Reviewing a minibinder for a Prevotellaceae PD-(D/E)XK nuclease domain-containing protein

The binder covers a largely hydrophobic surface of this Prevotellaceae PD-(D/E)XK nuclease domain-containing protein, formed by one helix, the neighboring strands and a few loops with polar edges. All structures and effects on binding described here are inferred by computation, not measured.

Target sequence: MALLYSTQKKENFVFEEHFRFILKNIFYLCGFKVSEEQQMSAGRIDLVVETSENIYILELKMSDNGGVVSASYQISSRHYADAYAASSKPVISLALEFDRQSRGLIDWKKL

Starting binder, 71 residues: NKEEEEKEKEIQRKLRKLLPKSFLKKMREKIIELKDLMLEDIPKDDPEYQKLSSKAEKRMDKFIDASDKVQ

A model of the two together, with the target as the first chain:
Amino acid sequence: MALLYSTQKKENFVFEEHFRFILKNIFYLCGFKVSEEQQMSAGRIDLVVETSENIYILELKMSDNGGVVSASYQISSRHYADAYAASSKPVISLALEFDRQSRGLIDWKKL
Amino acid sequence: NKEEEEKEKEIQRKLRKLLPKSFLKKMREKIIELKDLMLEDIPKDDPEYQKLSSKAEKRMDKFIDASDKVQ
């Protein structure tokens, strides 16, 4: 069944999961407290990095279309701000840009 | 403890098999920038700051496999 519905969207999802796994383990090995958080409304898993001072939400995005990605950042930030509203730590959202062609993390920005 | 060390070794082995060396080098600069951002609000005399600042760089250098290019 999945093979009958093989699409570019499915390949992007598998590739994105692989990259999230790599990033999670790199930050874990660096010594950070790292976890994965399911974003219910988007069907996406993001990385959460927590320090004594802040909670960082890392959203992975592909550099396919900047306009669509920008809107996604705004939605994700509002969701996590609500989810962590009871926390005593500030929530900081970071957008990590992954380039499909070079298969590398090429940029990030604070939202 | 020994379980955490063994888990770290397994993760390192898996990552080396999954990541081309050129991929890790391209990521290093951006990962360090993110590390510095995440440390910005932590007092420099805090054990957390000292652990993260020194441990992250050492582990990242090991992952880049300095024997080939960086040594």
């Amino acid at each position: 069944m999945a093979l009958l519905y093989s699409t570019q969207k499915k390949e992007n999802f598998v590739f994105e999961e692989h990259f999230r796994f790599i990033l999670k383990n790199i930050f874990y090995l660096c010594g950070f407290k790292v976890s994965e958080e399911q974003q219910m409304s988007a069907g996406r898993i993001d990385l959460v990095v927590e320090t004594s001072e802040n909670i960082y939400i890392l959203e992975l995005k592909m550099s396919d279309n900047g306009g669509v990605v920008s809107a996604s950042y705004q939605i994700s930030s509002r969701h996590y701000a609500d989810a962590y509203a009871a926390s005593s730590k500030p929530v900081i959202s970071l957008a990590l840009e992954f380039d499909r062609q070079s298969r590398g993390l090429i940029d990030w920005k604070k939202l | 403890n020994k379980e955490e060390e063994e888990k770290e070794k397994e993760i390192q082995r898996k990552l080396r098999k999954l990541l081309p060396k050129s991929f890790l080098k391209k990521m290093r600069e951006k990962i360090i920038e993110l590390k510095d951002l995440m440390l910005e609000d932590i007092p420099k005399d805090d054990p957390e700051y000292q652990k993260l600042s020194s441990k992250a760089e050492k582990r990242m250098d090991k992952f880049i496999d300095a024997s080939d290019k960086v040594q």

The binder's first helix lies along the target helix, from H18 to L29. Its second crosses target F27 and reaches the strands around W108, and its third sits by the target's G31 and S52 loops. Each candidate carries one or more swaps in the binder and is compared with the template, the best design so far.

Incorporating F23Q/D41N is predicted to leave affinity about the same. Binder F23, in the second helix, lies against target F19, F98, R103 and G104, whereas glutamine keeps only R103 and hydrogen-bonds to its backbone. In the following loop, N41 lacks the hydrogen bond that D41 makes to target N54. Either the new bond offsets these losses or the lost contacts matter little. The template stays.

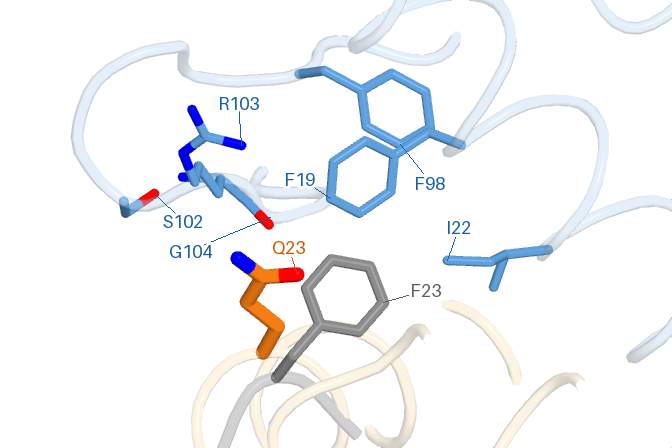
F23Q near target F19, F98 and R103, with the old side chain gray, the new one orange and target residues blue. Throughout, dashed lines are the polar contacts of just the one model drawn; a bond that most other predictions lack is treated as absent in the text.

The L37F substitution is modelled as neutral for affinity. Binder L37, late in the second helix, touches target L94 and W108. The larger ring also reaches Y56 and K110, and the backbone of binder M38 gains a hydrogen bond to Y56. There is evidently room for an aromatic group, but the extra contact brings no clear gain and the swap is not kept.

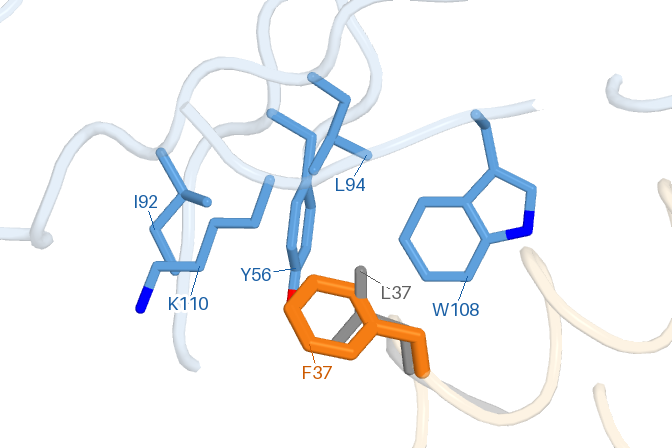
L37F beside target Y56, L94, W108 and K110.

Let's talk about L18N. It makes little difference to predicted binding. Binder L18 ends the first helix against target H18 and F21, while the polar asparagine finds no lasting partner. This contact appears peripheral enough to lose, and the template is unchanged.

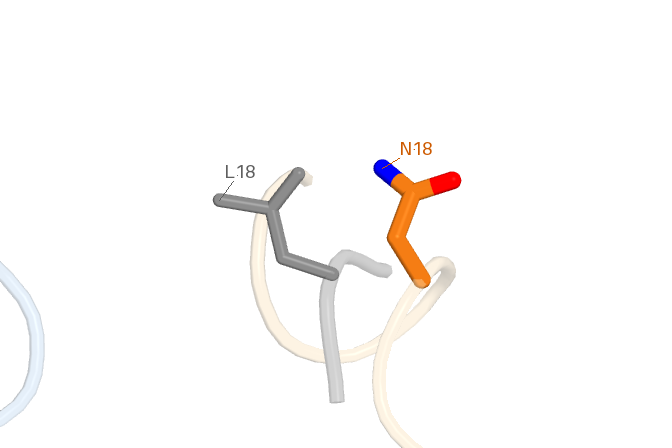
L18N, with the old binder laid onto the new pose and no target residue close enough to draw.

I31M is predicted to be strongly unfavorable for binding. Binder I31 sits in the middle of the second helix, on target I26 and F27. With methionine, no reliable bound arrangement emerges, so there are no new contacts to inspect. Both residues are hydrophobic, which suggests that shape matters: a compact, branched side chain may fit where a longer, flexible one does not. The swap is dropped.

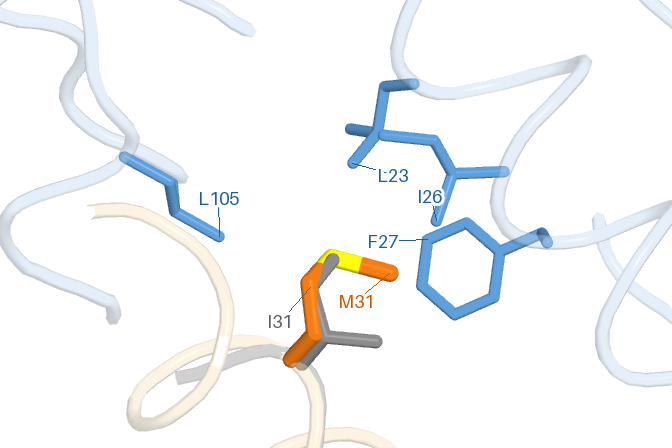
I31M near target L23, I26, F27 and L105.

The L24R/E48L/A56Q variant shows reduced binding in the prediction. Binder E48, in the third helix, hydrogen-bonds to both the side chain and backbone of target S52. Leucine can do neither and only grazes G31. Binder position 24 has little target contact before or after, and Q56 touches target C30 as alanine does. The lost bonds are a plausible cause, though binder L15 and L19 also leave target I22 and no swap is isolated. None is kept.

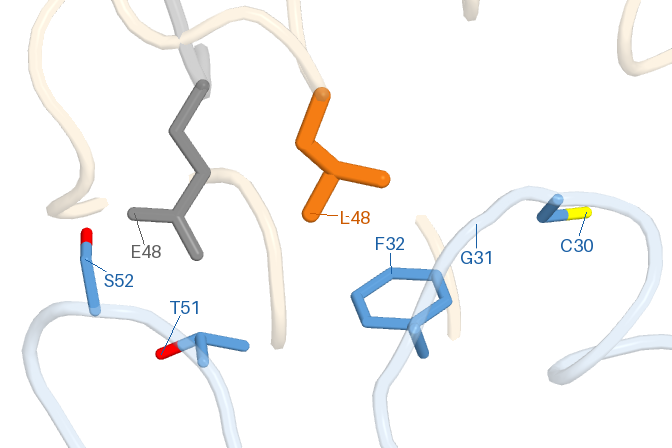
E48L near target G31, F32, T51 and S52.

Given A56G/R59K, the model expects essentially unaltered binding. In the third helix, glycine gives up most of alanine's contact with target C30, and lysine loses arginine's hydrogen bond to the backbone of target L29. Meanwhile binder I31 reaches target L23, and binder K51 reaches G31. Neither lost contact seems essential here, and the template stands.

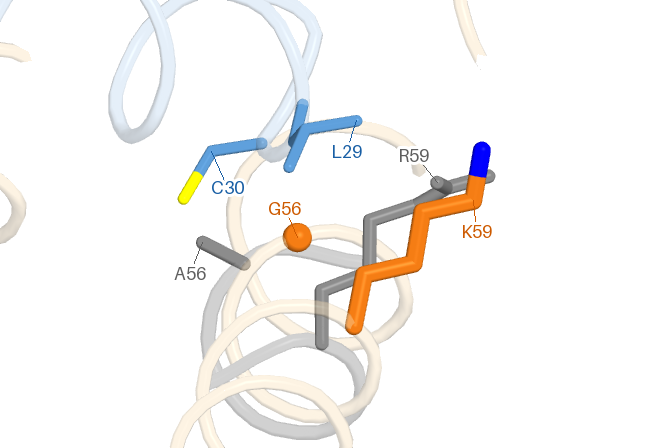
R59K and A56G beside target L29 and C30.

Incorporating K35F/M38F/L52I is expected to have little effect on affinity. In the second helix, binder K35 touches only target F32, and phenylalanine adds F27 and C30. Binder F38 meets the same hydrophobic cluster as methionine, including target F27, V49 and Y56, while binder I52 retains leucine's hold on G31 and F32. The rings are accommodated, but binder L34 loses target F27, perhaps cancelling any benefit. These swaps are set aside.

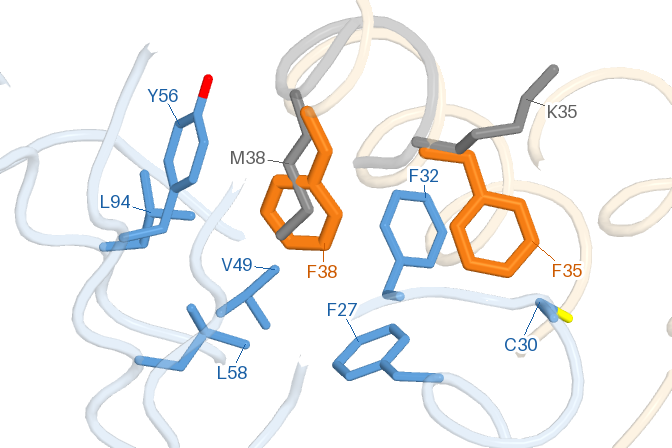
M38F and K35F among target F27, C30, F32, V49 and Y56.

The R28V substitution enhances predicted affinity for the target. Binder R28, in the second helix, has no stable target contact, whereas valine rests on target I26. A small nonpolar group probably suits this hydrophobic spot better than a long, charged one. The first helix also adjusts, bringing binder K14 and L15 onto target F21, although binder E33 loses its hydrogen bond to W108. This candidate becomes the template.

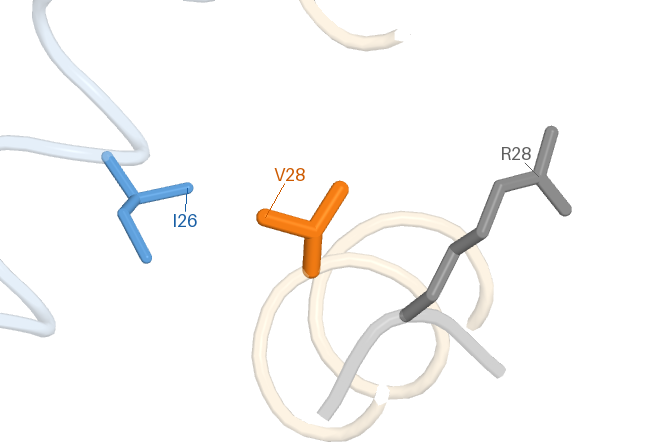
R28V beside target I26.

Let's talk about I11M/D41E/K51A. The combination badly hurts predicted binding. Binder I11 lies against target N25, Y28 and L29, but methionine is found at F21 instead. Binder K7, E8 and Q12 also leave Y28 and L29, suggesting that the first helix has slipped, and a new salt bridge from E8 to target K24 does not rescue it. Elsewhere, binder E41 lacks the hydrogen bond to target N54, and A51 lacks the one to the G31 backbone. Blame cannot be divided, and all three are discarded.

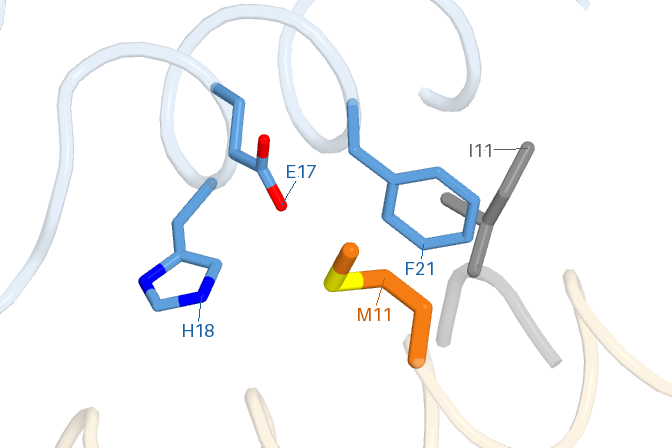
I11M near target E17, H18 and F21, with the old binder laid onto the new pose.

L52I/A56G is computed to be unfavorable for binding. In the third helix, isoleucine still touches target G31 and F32, while glycine only brushes L29 and C30. Binder V28 comes off target I26, and binder D46 loses a hydrogen bond to S52. Each swap was tolerated in an earlier combination, so the loss may reflect their pairing or the newer template, which remains in place.

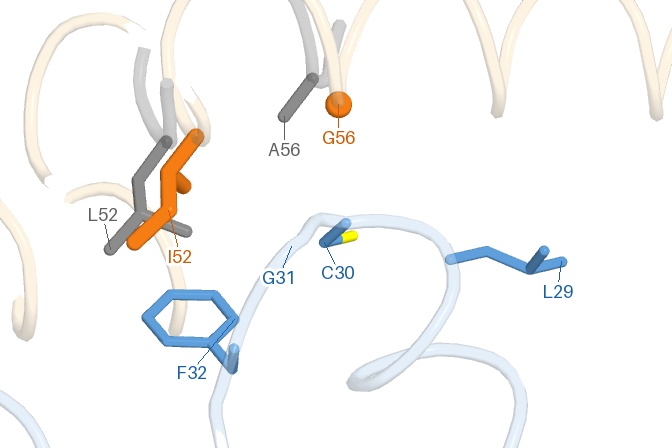
L52I and A56G near target L29, C30, G31 and F32.

The K14I variant shows roughly unchanged binding in the model. Lysine and isoleucine both lean on target F21 from the first helix, though neighboring binder L15 loses that contact after the swap. The nonpolar stem of lysine may already supply what this spot can use. K14 is retained.

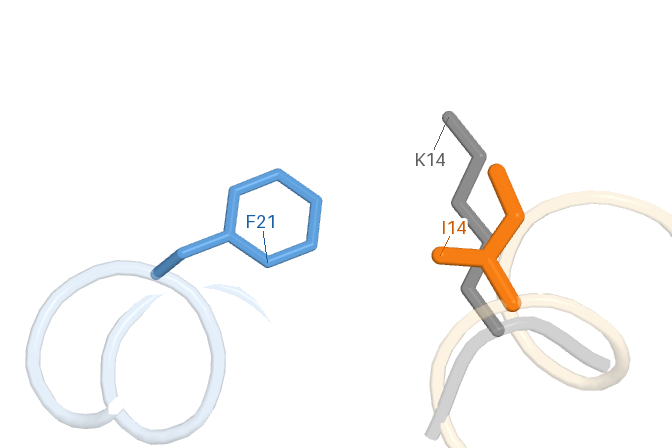
K14I beside target F21.

Given L37F/A56G/M60L, the model expects improved binding. In the third helix, binder M60 touches target L29 and C30, and leucine extends that hydrophobic contact to I26. Binder F63 also settles on L29, while G56 largely withdraws from C30. Binder F37 adds target K110 to the existing W108 contact. Because L37F alone was neutral and A56G has appeared in neutral and weaker candidates, M60L is a likely contributor, but it is never tested alone. All three enter the template.

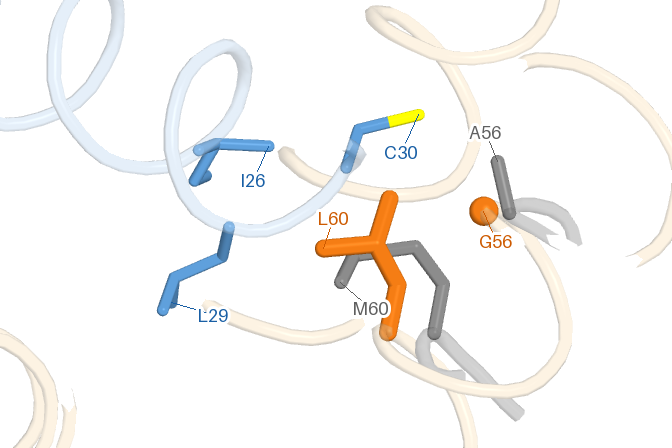
M60L and A56G beside target I26, L29 and C30.

Incorporating F23L/I42F is predicted to boost affinity. In this template binder F23 touches target S102 and R103, and leucine keeps just R103. In the loop after the second helix, binder F42 lies on target T51 and E53, as isoleucine does. The broader ring may cover their nonpolar portions better, but no new partner explains the gain, and either swap could be responsible. Both are carried forward.

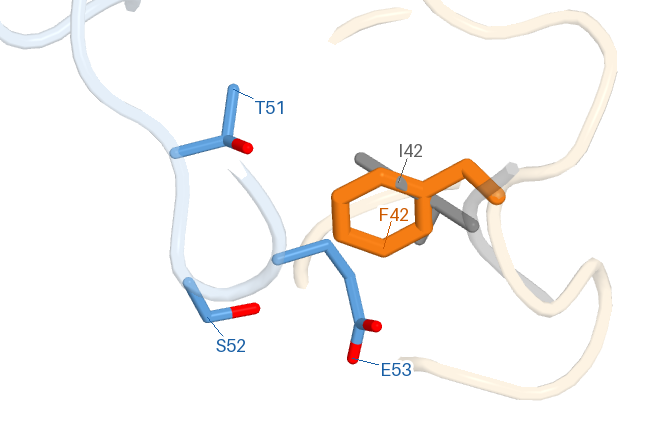
I42F beside target T51, S52 and E53.

The I11V/I31V/L34I substitutions are together neutral for predicted affinity. Binder V11 keeps target N25, Y28 and L29. Binder V31 holds I26 and F27 while losing target L23, and binder I34 holds F27, L96 and W108 while losing L105. All remain branched and hydrophobic, which probably preserves the essential fit. The contrast with I31M suggests that position 31 tolerates shortening better than lengthening. The template does not change.

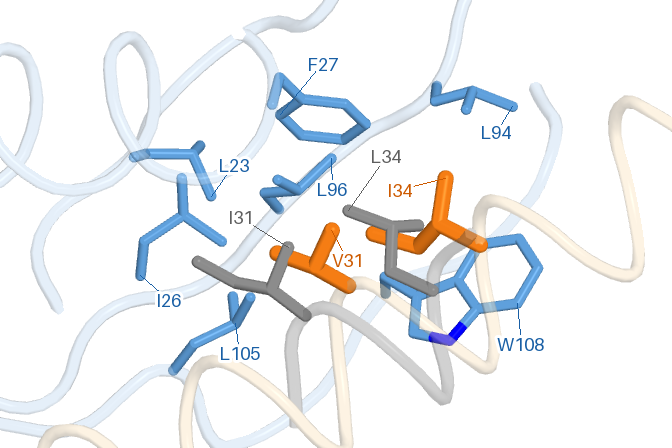
L34I and I31V among target I26, F27, L96, L105 and W108.

Let's talk about L34A/K35Y/F37H. Predicted binding falls sharply, and the binder has no dependable placement on the target. In the template, these second-helix residues cover target F27, L96, L105 and W108 from position 34, F32 from 35, and W108 and K110 from 37. Alanine would leave much of the hydrophobic patch unfilled, making it a reasonable suspect given that isoleucine was tolerated. The more polar rings of tyrosine and histidine could also contribute. The candidate is rejected.

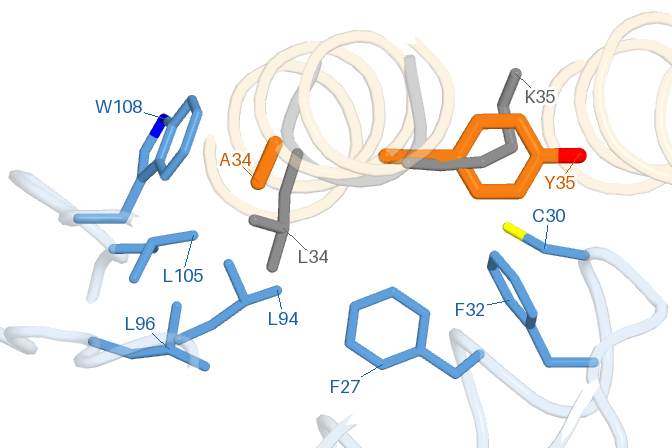
L34A and K35Y near target F27, F32, L96, L105 and W108.

Q12S/F42I is modelled as unfavorable for binding. Binder Q12 reaches target L29 from the first helix, and the shorter serine does not. Binder I42 still touches target T51 and E53, but neighboring P43 loses E53. The result fits a preference for phenylalanine at 42, although the accompanying Q12S prevents a firm conclusion. The template keeps Q12 and F42.

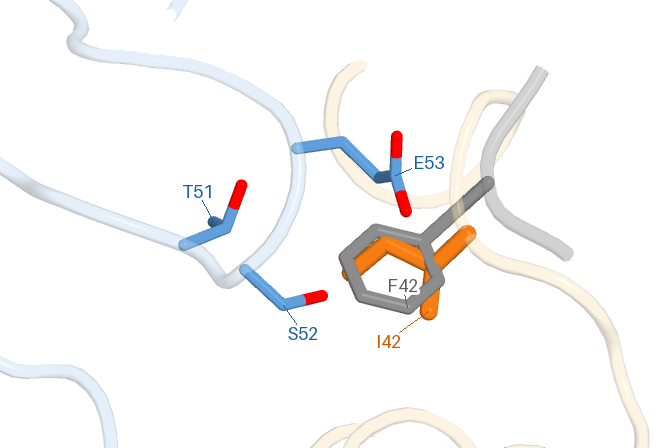
F42I beside target T51, S52 and E53.

The I11H/E48D variant shows weaker predicted binding. Binder H11 keeps isoleucine's partners, target N25, Y28 and L29, and adds a hydrogen bond to N25. Binder D48 keeps the bond to the backbone of target S52 but loses the one to its side chain, presumably because aspartate is shorter than glutamate. That loss, a more polar ring on a mostly hydrophobic patch, or both could account for the decline. Neither swap is adopted.

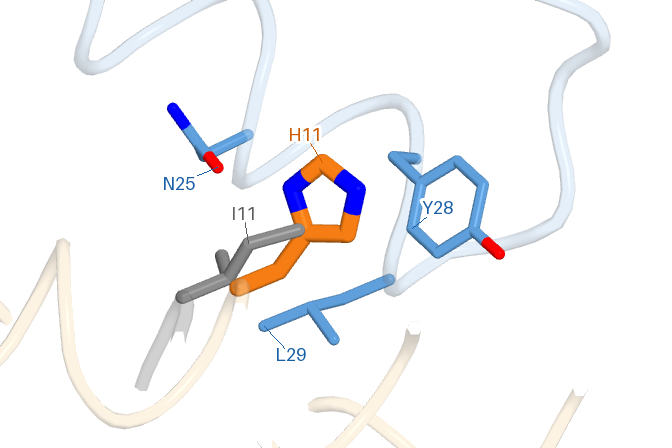
I11H beside target N25, Y28 and L29.

The best design overall carries F23L/R28V/L37F/I42F/A56G/M60L. It is predicted to bind far better than the starting binder, and its interface is modelled with confidence.

Final binder: NKEEEEKEKEIQRKLRKLLPKSLLKKMVEKIIELKDFMLEDFPKDDPEYQKLSSKGEKRLDKFIDASDKVQ

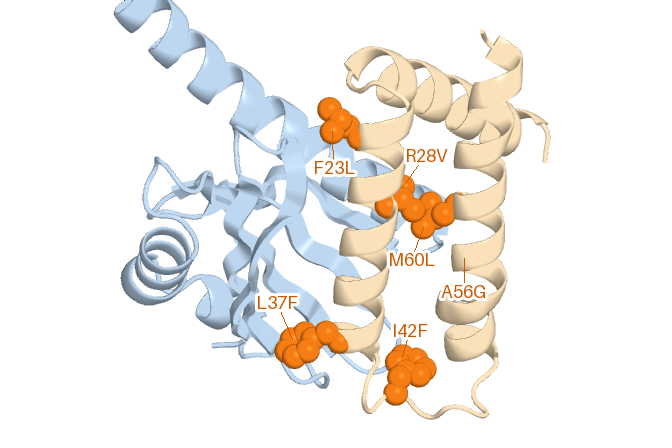
The final complex, with the target pale blue, the binder pale orange and the side chains that differ from the start as orange spheres.

The predictions favor branched hydrophobic side chains across the middle of this site. Binder position 31 suits isoleucine or valine against target I26 and F27, and position 34 suits leucine or isoleucine against F27, L96 and W108. Position 11 likewise takes isoleucine or valine by target Y28 and L29, while 38 accepts methionine or phenylalanine by F27 and Y56. Further cover of target I26 is favored, through valine at 28, the only gain traced to a single swap, and probably leucine at 60.

Around the target's T51 to E53 stretch, the predictions lean toward phenylalanine at binder 42 and glutamate at 48, whose length allows hydrogen bonds to both parts of S52. Binder positions 14, 18, 23 and 59 appear more forgiving, and the aromatic swap at 37 offers no clear gain by itself. The clearest thing to avoid is methionine at 31. On the less certain evidence of combined swaps, the predictions also disfavor alanine at 34, methionine or histidine at 11, and leucine or aspartate at 48.